Scientist: The target is Tlp, a small acid-soluble spore protein from a Bacillota bacterium, and the binder is a nanobody.

The target sequence is: MVMAKRKNREAKYREQIENTLERLDEAEETLRNDALPETERERIMRKNEHRREQIASLQDNLDEIDG

The starting nanobody is: QVQLVESGGGLVQAGGSLRLSCAASGFLFSIRGMGWYRQAPGKEREFVAAIDWSDGSTYYADSVKGRFTISRDNAKNTVYLQMNSLKPEDTAVYYCAVNYGSRSVRVPNVQYWGQGTQVTVSS

Backbone model:
Amino acid sequence: MVMAKRKNREAKYREQIENTLERLDEAEETLRNDALPETERERIMRKNEHRREQIASLQDNLDEIDG
Amino acid sequence: QVQLVESGGGLVQAGGSLRLSCAASGFLFSIRGMGWYRQAPGKEREFVAAIDWSDGSTYYADSVKGRFTISRDNAKNTVYLQMNSLKPEDTAVYYCAVNYGSRSVRVPNVQYWGQGTQVTVSS
Repeated sequence: MVMAKRKNREAKYREQIENTLERLDEAEETLRNDALPETERERIMRKNEHRREQIASLQDNLDEIDG
Repeated sequence: QVQLVESGGGLVQAGGSLRLSCAASGFLFSIRGMGWYRQAPGKEREFVAAIDWSDGSTYYADSVKGRFTISRDNAKNTVYLQMNSLKPEDTAVYYCAVNYGSRSVRVPNVQYWGQGTQVTVSS
């Protein structure tokens, strides 16, 4: 039971990390568009700053799970 | 899209040194833990060394402490393994790895594996 719950939590963190990285990659591609309005560029950059914080938090959670 | 390209493996005499490199592409290197693992014939793949991304902290298997040094160059998207005082017991295929976590070394938490490079230490 405890081992299965730990494996489920690890799998969920790995999935969340992958999903957040995908969104970050998509946003970085959008930011390469020279025609992007400056207000939209700023909005996307703020979102990506938040995503980097989310990834760090998810990675901390994954690192703390007992082996 | 993701690529991990190891280089620097080969044949070396016991007591010698070898430096492995792993060039990475296709992912955000600067926020990923990186590691080296090895597999000798007939054995399970085992952890060798890891380096986190946040403060550059390093972690080593007891069998290589004091002899091996992991490092990273974020500008080149490259991780290195300096192997000194090599022993025949270090003979293995060495794998570069990208970890899901910052410092998690468990094999299930490896996201991407390189193809491996052979290191052979003769006596």

Where do they meet?

Colleague: On a largely helical surface, roughly Arg14 to Glu28 and Arg52 to Gly67 of Tlp, where acidic side chains mix with leucines and isoleucines. Numbering is sequential along each chain and follows no antibody scheme. Structures and outcomes alike are computed rather than measured, with each binding change reflecting how a structure prediction model rates that variant's interface.

Scientist: What does mutating asparagine 109 to lysine, in CDR3, do?

Colleague: Predicted binding is much weaker. Asn109 hydrogen bonds to the target's Arg14 and rests against its Leu62, whereas the variant cannot be placed reliably. A longer, positive side chain may fit poorly there. The starting design remains the running best.

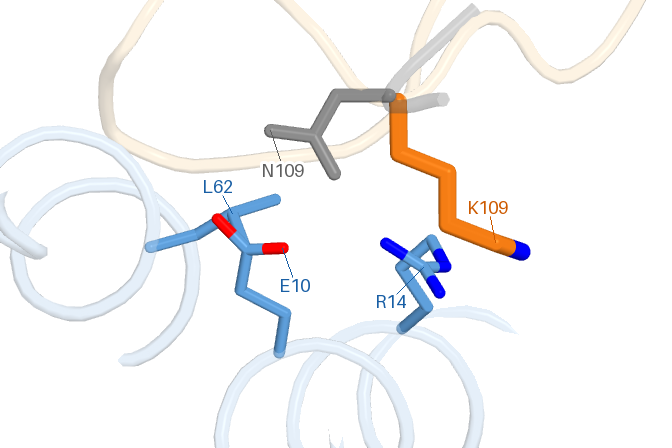
Asparagine 109 to lysine, overlaid on the earlier pose, with the old side chain gray, the new one orange and target Glu10, Arg14 and Leu62 blue. Each close-up shows one of several predicted models, with close polar atoms joined by dashes; the text follows the consensus of the predictions, so the two can differ.

Scientist: And isoleucine 31 to tyrosine, in CDR1?

Colleague: That is computed to be unfavorable. Ile31 only grazes target Leu21, Arg52, Ile55 and Gln59. Perhaps there is no room for a ring, but the variant's position is too uncertain to tell.

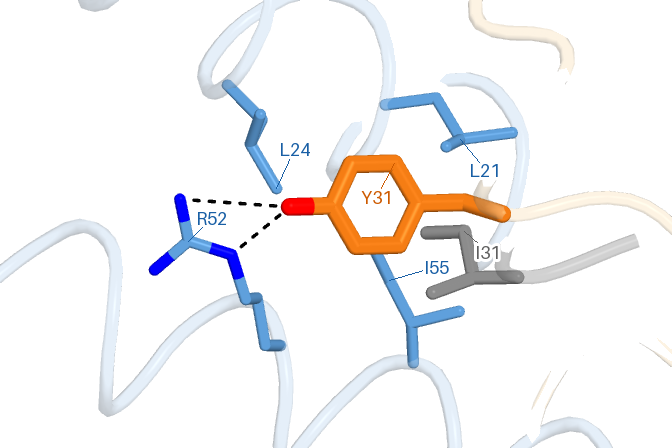
Isoleucine 31 to tyrosine, near target Leu21, Arg52 and Ile55.

Scientist: Suppose we combine leucine 28 to isoleucine in CDR1 with tyrosine 100 to leucine and asparagine 109 to aspartate in CDR3.

Colleague: Predicted affinity decreases sharply, and no dependable complex emerges. Leu28 is peripheral, but Tyr100 lies against target Arg14 and Glu18, hydrogen bonding to the latter. Losing that ring is a plausible cost, though the three effects cannot be separated.

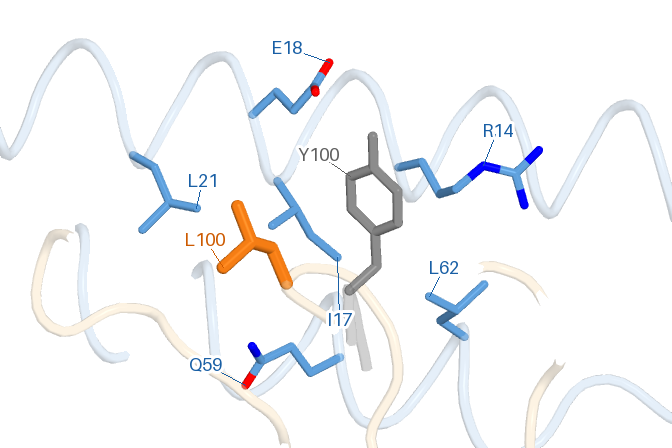
Tyrosine 100 to leucine, overlaid on the earlier pose beside target Arg14, Ile17 and Glu18.

Scientist: What about isoleucine 31 to valine and arginine 32 to serine in CDR1, with arginine 103 to threonine in CDR3?

Colleague: Together they are predicted to impair binding greatly. Both original CDR1 residues make only light contact, while Arg103 holds target Asp63 through packing and a backbone hydrogen bond. Threonine might offer less packing surface, but the new arrangement is unresolved.

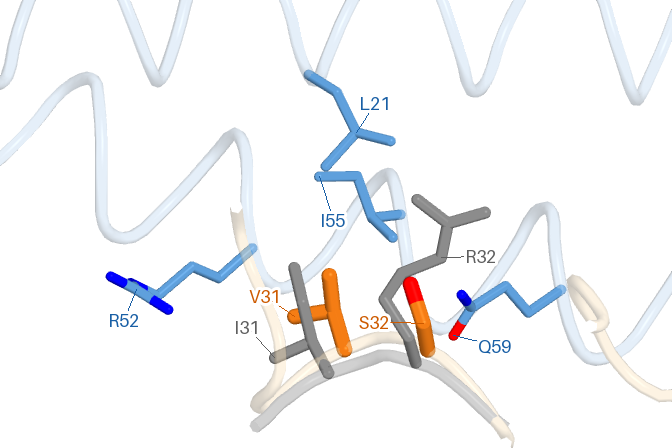
Isoleucine 31 to valine and arginine 32 to serine, overlaid on the earlier pose near target Leu21 and Gln59.

Scientist: How does tyrosine 100 to valine fare alone?

Colleague: Predicted affinity is lower, with no clear docking. A short, branched side chain probably cannot cover target Arg14 and Glu18 as a broad aromatic ring does.

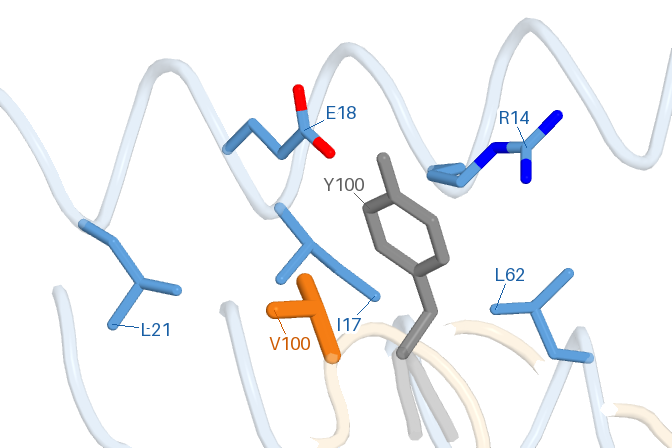
Tyrosine 100 to valine, beside target Arg14, Ile17 and Glu18.

Scientist: And serine 102 to aspartate, also in CDR3?

Colleague: It is computed to be strongly unfavorable. The backbone of Ser102 hydrogen bonds to target Asp63, so the loop comes close here and may need a small, neutral residue. The aspartate's own contacts are uncertain.

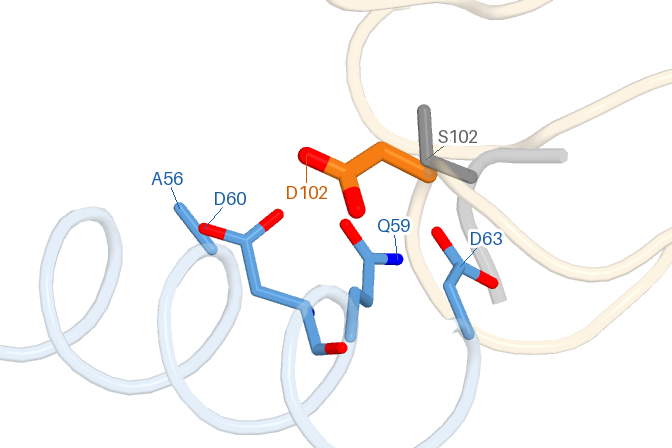
Serine 102 to aspartate, overlaid on the earlier pose near target Asp60 and Asp63.

Scientist: Further along that loop, what about arginine 106 to proline?

Colleague: Predicted binding is far weaker. Arg106 has mixed surroundings, forming a salt bridge with target Glu10 while sitting near the like-charged target Arg6. Proline removes the charge and also restricts the backbone, and the variant finds no convincing placement.

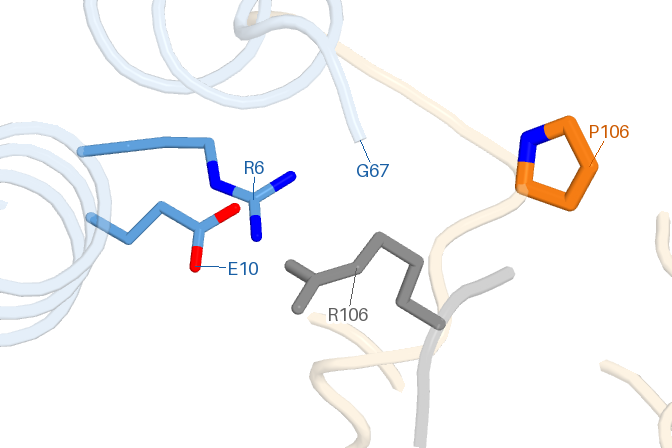
Arginine 106 to proline, overlaid on the earlier pose near target Arg6 and Glu10.

Scientist: What happens with arginine 32 to leucine, glycine 101 to tyrosine and arginine 103 to histidine together?

Colleague: Predicted binding is weaker, and the geometry is doubtful. Gly101 in CDR3 skims target Gln59, Leu62 and Asp63, so a ring could crowd them, though either arginine replacement may contribute.

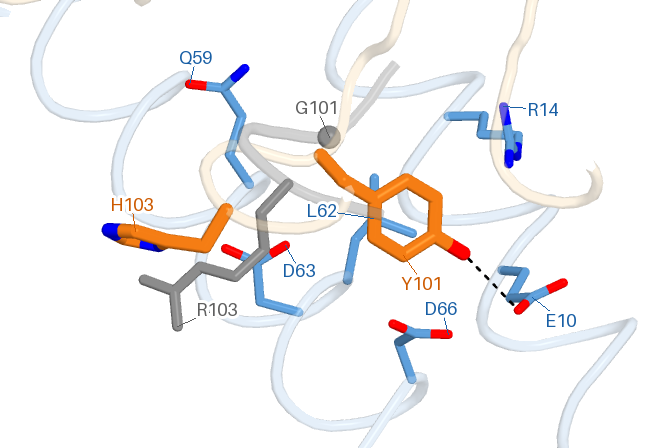
Glycine 101 to tyrosine and arginine 103 to histidine, near target Gln59, Leu62 and Asp63.

Scientist: And arginine 106 to serine?

Colleague: Predicted affinity increases, making this the running best. Ser106 has no lasting contact with the target, but in CDR1 Phe27 now meets target Asp25, and Ser30 meets target Ile55. Relief from repulsion by target Arg6 may outweigh the lost salt bridge with target Glu10. Proline removes the same charge, so its cost more likely lies in loop shape.

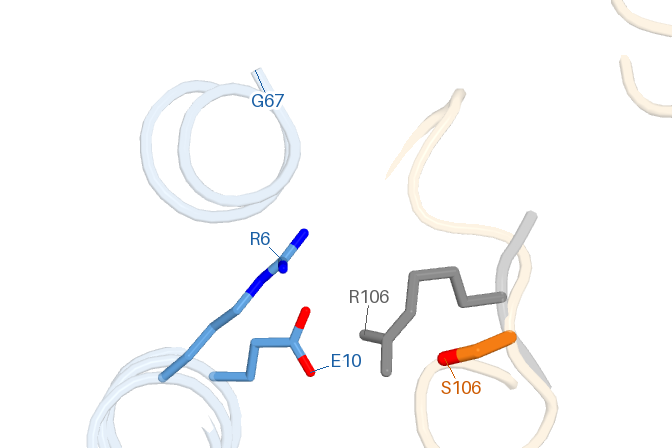
Arginine 106 to serine, near target Arg6, Glu10 and Gly67.

Scientist: On that background, what about glycine 33 to alanine in CDR1, aspartate 52 to serine in CDR2 and glutamine 111 to leucine in CDR3?

Colleague: Predicted affinity is much lower, with no trustworthy pose. Of the three original residues, only Gln111 steadily touches Tlp, hydrogen bonding to its Glu18, which a leucine side chain cannot do. The other two could affect loop shape.

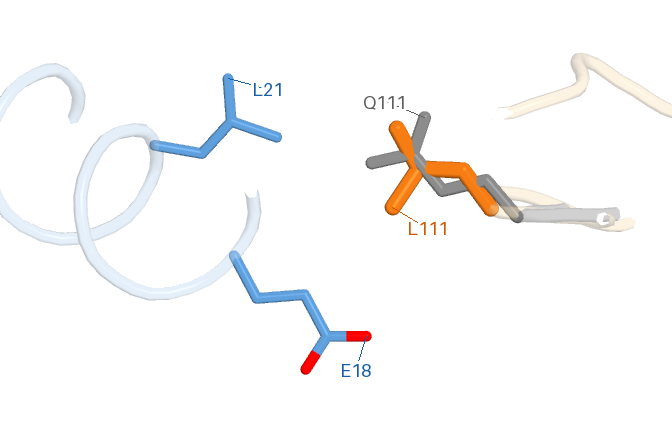
Glutamine 111 to leucine, beside target Glu18 and Leu21.

Scientist: How about serine 30 to isoleucine in CDR1, with tyrosine 100 to phenylalanine and proline 108 to aspartate in CDR3?

Colleague: This is predicted to improve binding, and all three join the running best. Ile30 packs against target Leu21 where serine met Ile55, keeping the backbone bond to target Gln59. Phe100 gives up the hydrogen bond to target Glu18 but still covers it, along with Arg14 and Ile17. Asp108 retains a backbone bond to target Arg14.

Elsewhere, binder Arg32 gains a hydrogen bond to target Gln59 and a salt bridge with Asp63, binder Phe29 trades target Glu28 for Ile55, and binder Ser104 leaves target Leu62. Better hydrophobic packing may help, but no single mutation can take the credit.

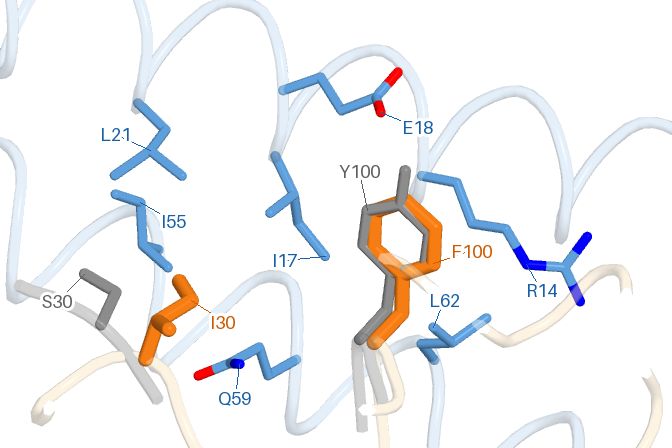
Tyrosine 100 to phenylalanine and serine 30 to isoleucine, with target Arg14, Glu18, Leu21 and Gln59.

Scientist: What does serine 102 to arginine do?

Colleague: Predicted affinity decreases greatly. Arginine keeps the backbone bond to target Asp63, leans on Gln59 and forms a salt bridge with Asp60, but loses serine's additional hydrogen bond to Asp63. The nanobody shifts: its Ile31 and Asn109 gain contacts, while Phe27 leaves target Leu24 and Asp25, and Phe29 leaves target Arg52. A new salt bridge apparently cannot repay the disturbed fit.

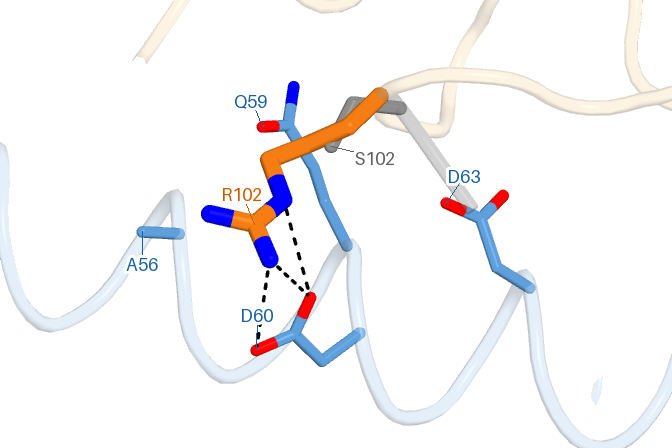
Serine 102 to arginine, with the old binder overlaid on the new pose, near target Gln59, Asp60 and Asp63.

Scientist: And phenylalanine 29 to valine, serine 102 to threonine and asparagine 109 to aspartate?

Colleague: The combination is computed to be highly unfavorable, and its contacts cannot be assigned. Phe29 spans target Leu24, Arg52 and Ile55, probably too wide a patch for valine. The other two positions are also sensitive when mutated alone.

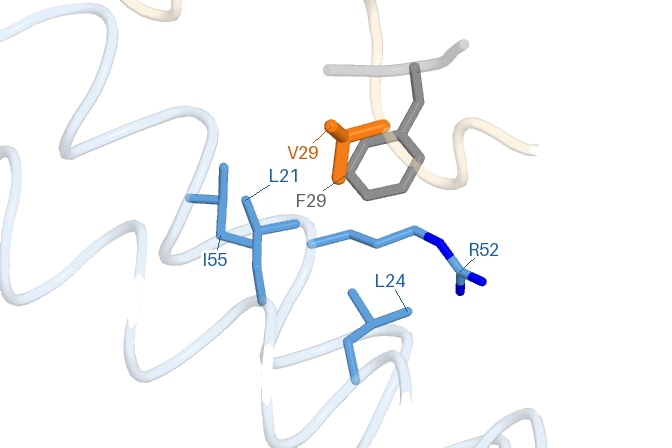
Phenylalanine 29 to valine, beside target Leu24, Arg52 and Ile55.

Scientist: What of phenylalanine 29 to glutamine, phenylalanine 100 to arginine and serine 104 to histidine?

Colleague: Predicted binding is much weaker, without a settled complex. Two packing rings become flexible polar side chains, which likely suit the target's hydrophobic patches poorly. Histidine also adds bulk where Ser104 touches target Asp66.

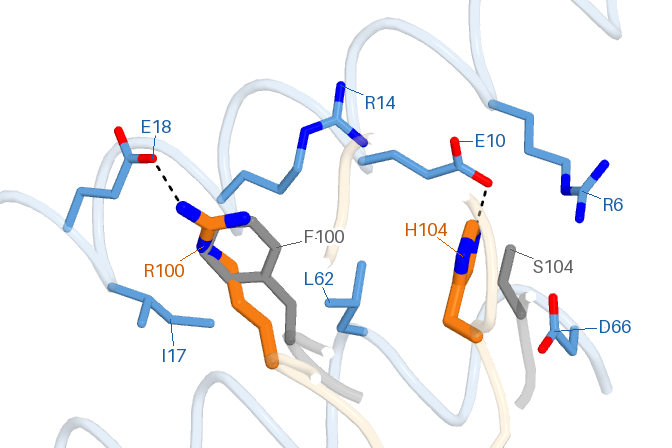
Phenylalanine 100 to arginine and serine 104 to histidine, with target Arg14, Ile17, Glu18 and Asp66.

Scientist: Consider arginine 32 to lysine, glycine 101 to leucine and arginine 103 to proline.

Colleague: They are predicted to impair binding severely, leaving the placement unclear. In the running best, Arg32 hydrogen bonds to target Gln59 and the Ala56 backbone and pairs with Asp60 and Asp63, a network lysine may not reproduce. Proline lacks a backbone amide hydrogen, which could break the bond from binder position 103 to target Asp63. Neither explanation is isolated here.

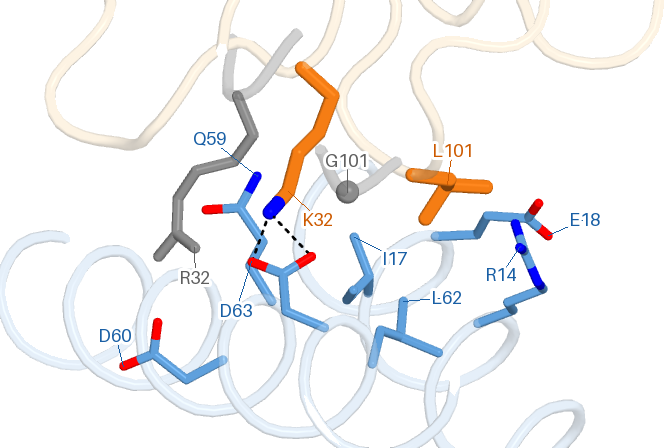
Arginine 32 to lysine and glycine 101 to leucine, near target Gln59, Asp60, Leu62 and Asp63.

Scientist: How does isoleucine 30 to asparagine compare?

Colleague: Predicted affinity is far lower. The backbone bond to target Gln59 survives, but the packing against target Leu21 disappears. This single mutation suggests that the hydrophobic contact matters.

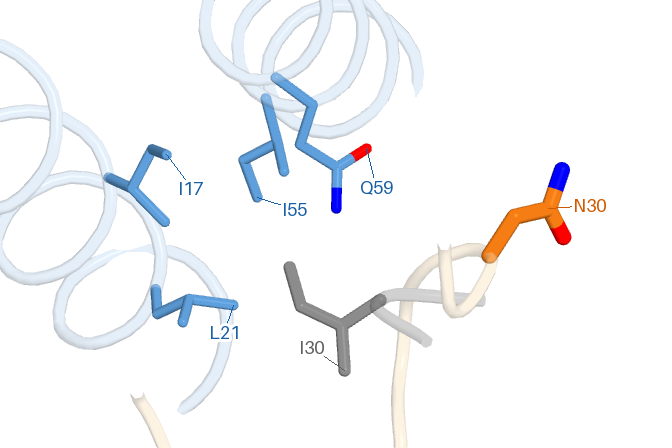
Isoleucine 30 to asparagine, beside target Leu21 and Gln59.

Scientist: And asparagine 109 to threonine?

Colleague: It is computed to be very unfavorable, with no reliable docking. Asn109 now only brushes target Arg14, Leu62 and Asp66, so its contacts do not explain such a large effect.

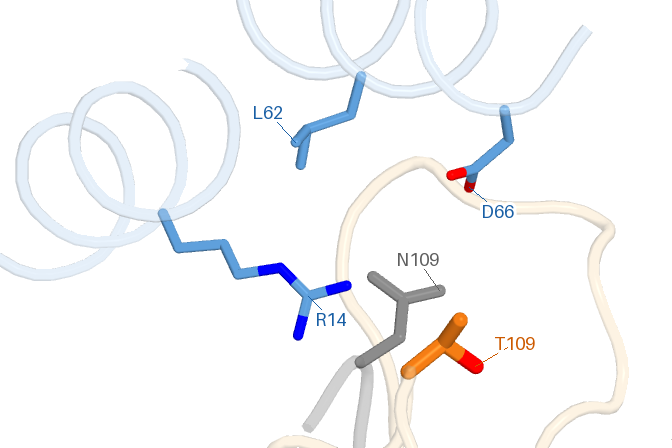
Asparagine 109 to threonine, near target Arg14, Leu62 and Asp66.

Scientist: What about phenylalanine 29 to histidine, arginine 32 to valine and phenylalanine 100 to tyrosine?

Colleague: Predicted affinity decreases. His29 keeps target Ile55 but swaps Leu24 and Arg52 for Leu21. Val32 still touches target Gln59, without arginine's hydrogen bonds and salt bridges. Tyr100 regains the bond to target Glu18 but loses the backbone bond to Gln59. Binder Leu28 also replaces Phe27 against target Leu24 and Asp25. The lost arginine network is one plausible cause.

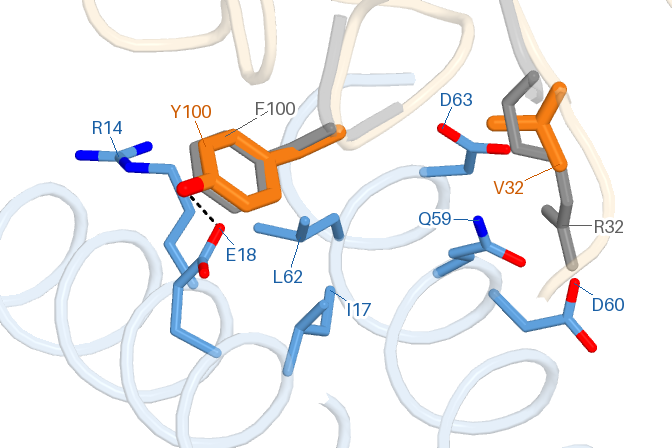
Phenylalanine 100 to tyrosine and arginine 32 to valine, with target Glu18, Gln59, Asp60 and Asp63.

Scientist: And phenylalanine 100 to isoleucine, glycine 101 to glutamine and asparagine 109 to valine?

Colleague: Predicted binding is far weaker, and the pose is undetermined. Removing the ring over target Arg14, Ile17 and Glu18 while enlarging the neighboring glycine may spoil the fit of CDR3, as may replacing Asn109.

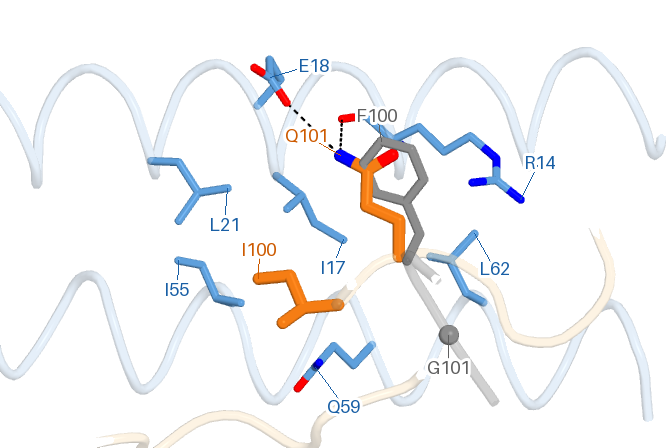
Phenylalanine 100 to isoleucine and glycine 101 to glutamine, near target Arg14, Ile17, Glu18 and Leu62.

Scientist: Which design is best overall?

Colleague: The one with serine 30 to isoleucine, tyrosine 100 to phenylalanine, arginine 106 to serine and proline 108 to aspartate. Its predicted binding is much stronger than the start's, and its interface is modelled with moderate confidence.

Its sequence is: QVQLVESGGGLVQAGGSLRLSCAASGFLFIIRGMGWYRQAPGKEREFVAAIDWSDGSTYYADSVKGRFTISRDNAKNTVYLQMNSLKPEDTAVYYCAVNFGSRSVSVDNVQYWGQGTQVTVSS

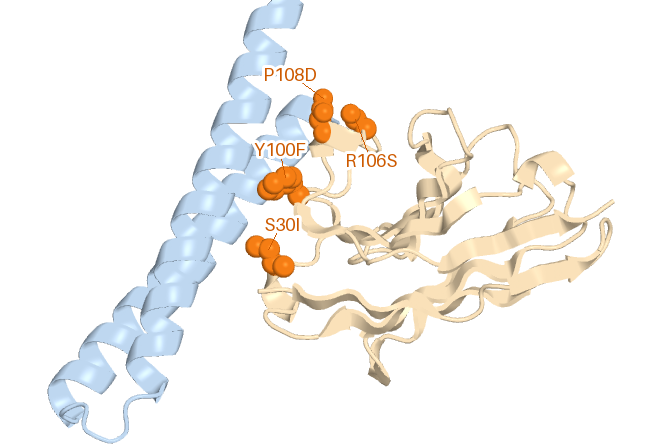
The whole final complex, with Tlp pale blue, the nanobody pale orange and side chains that differ from the start as orange spheres.

Scientist: So what does this target want from a binder?

Colleague: The predictions favor hydrophobic CDR1 residues, Phe27, Phe29 and Ile30, over target Leu21, Leu24 and Ile55, and an aromatic ring at binder position 100 across target Arg14, Ile17 and Glu18. The acidic stretch suits binder Arg32, which reaches both target Asp60 and Asp63, while binder Ser102 and Arg103 hold that Asp63 through backbone bonds.

On the nanobody, the predictions also favor keeping Asn109, probably Gly101, and serine over arginine or proline at 106. They argue against making the hydrophobic anchors smaller or polar, and against a charged residue at 102, even one that gains a salt bridge.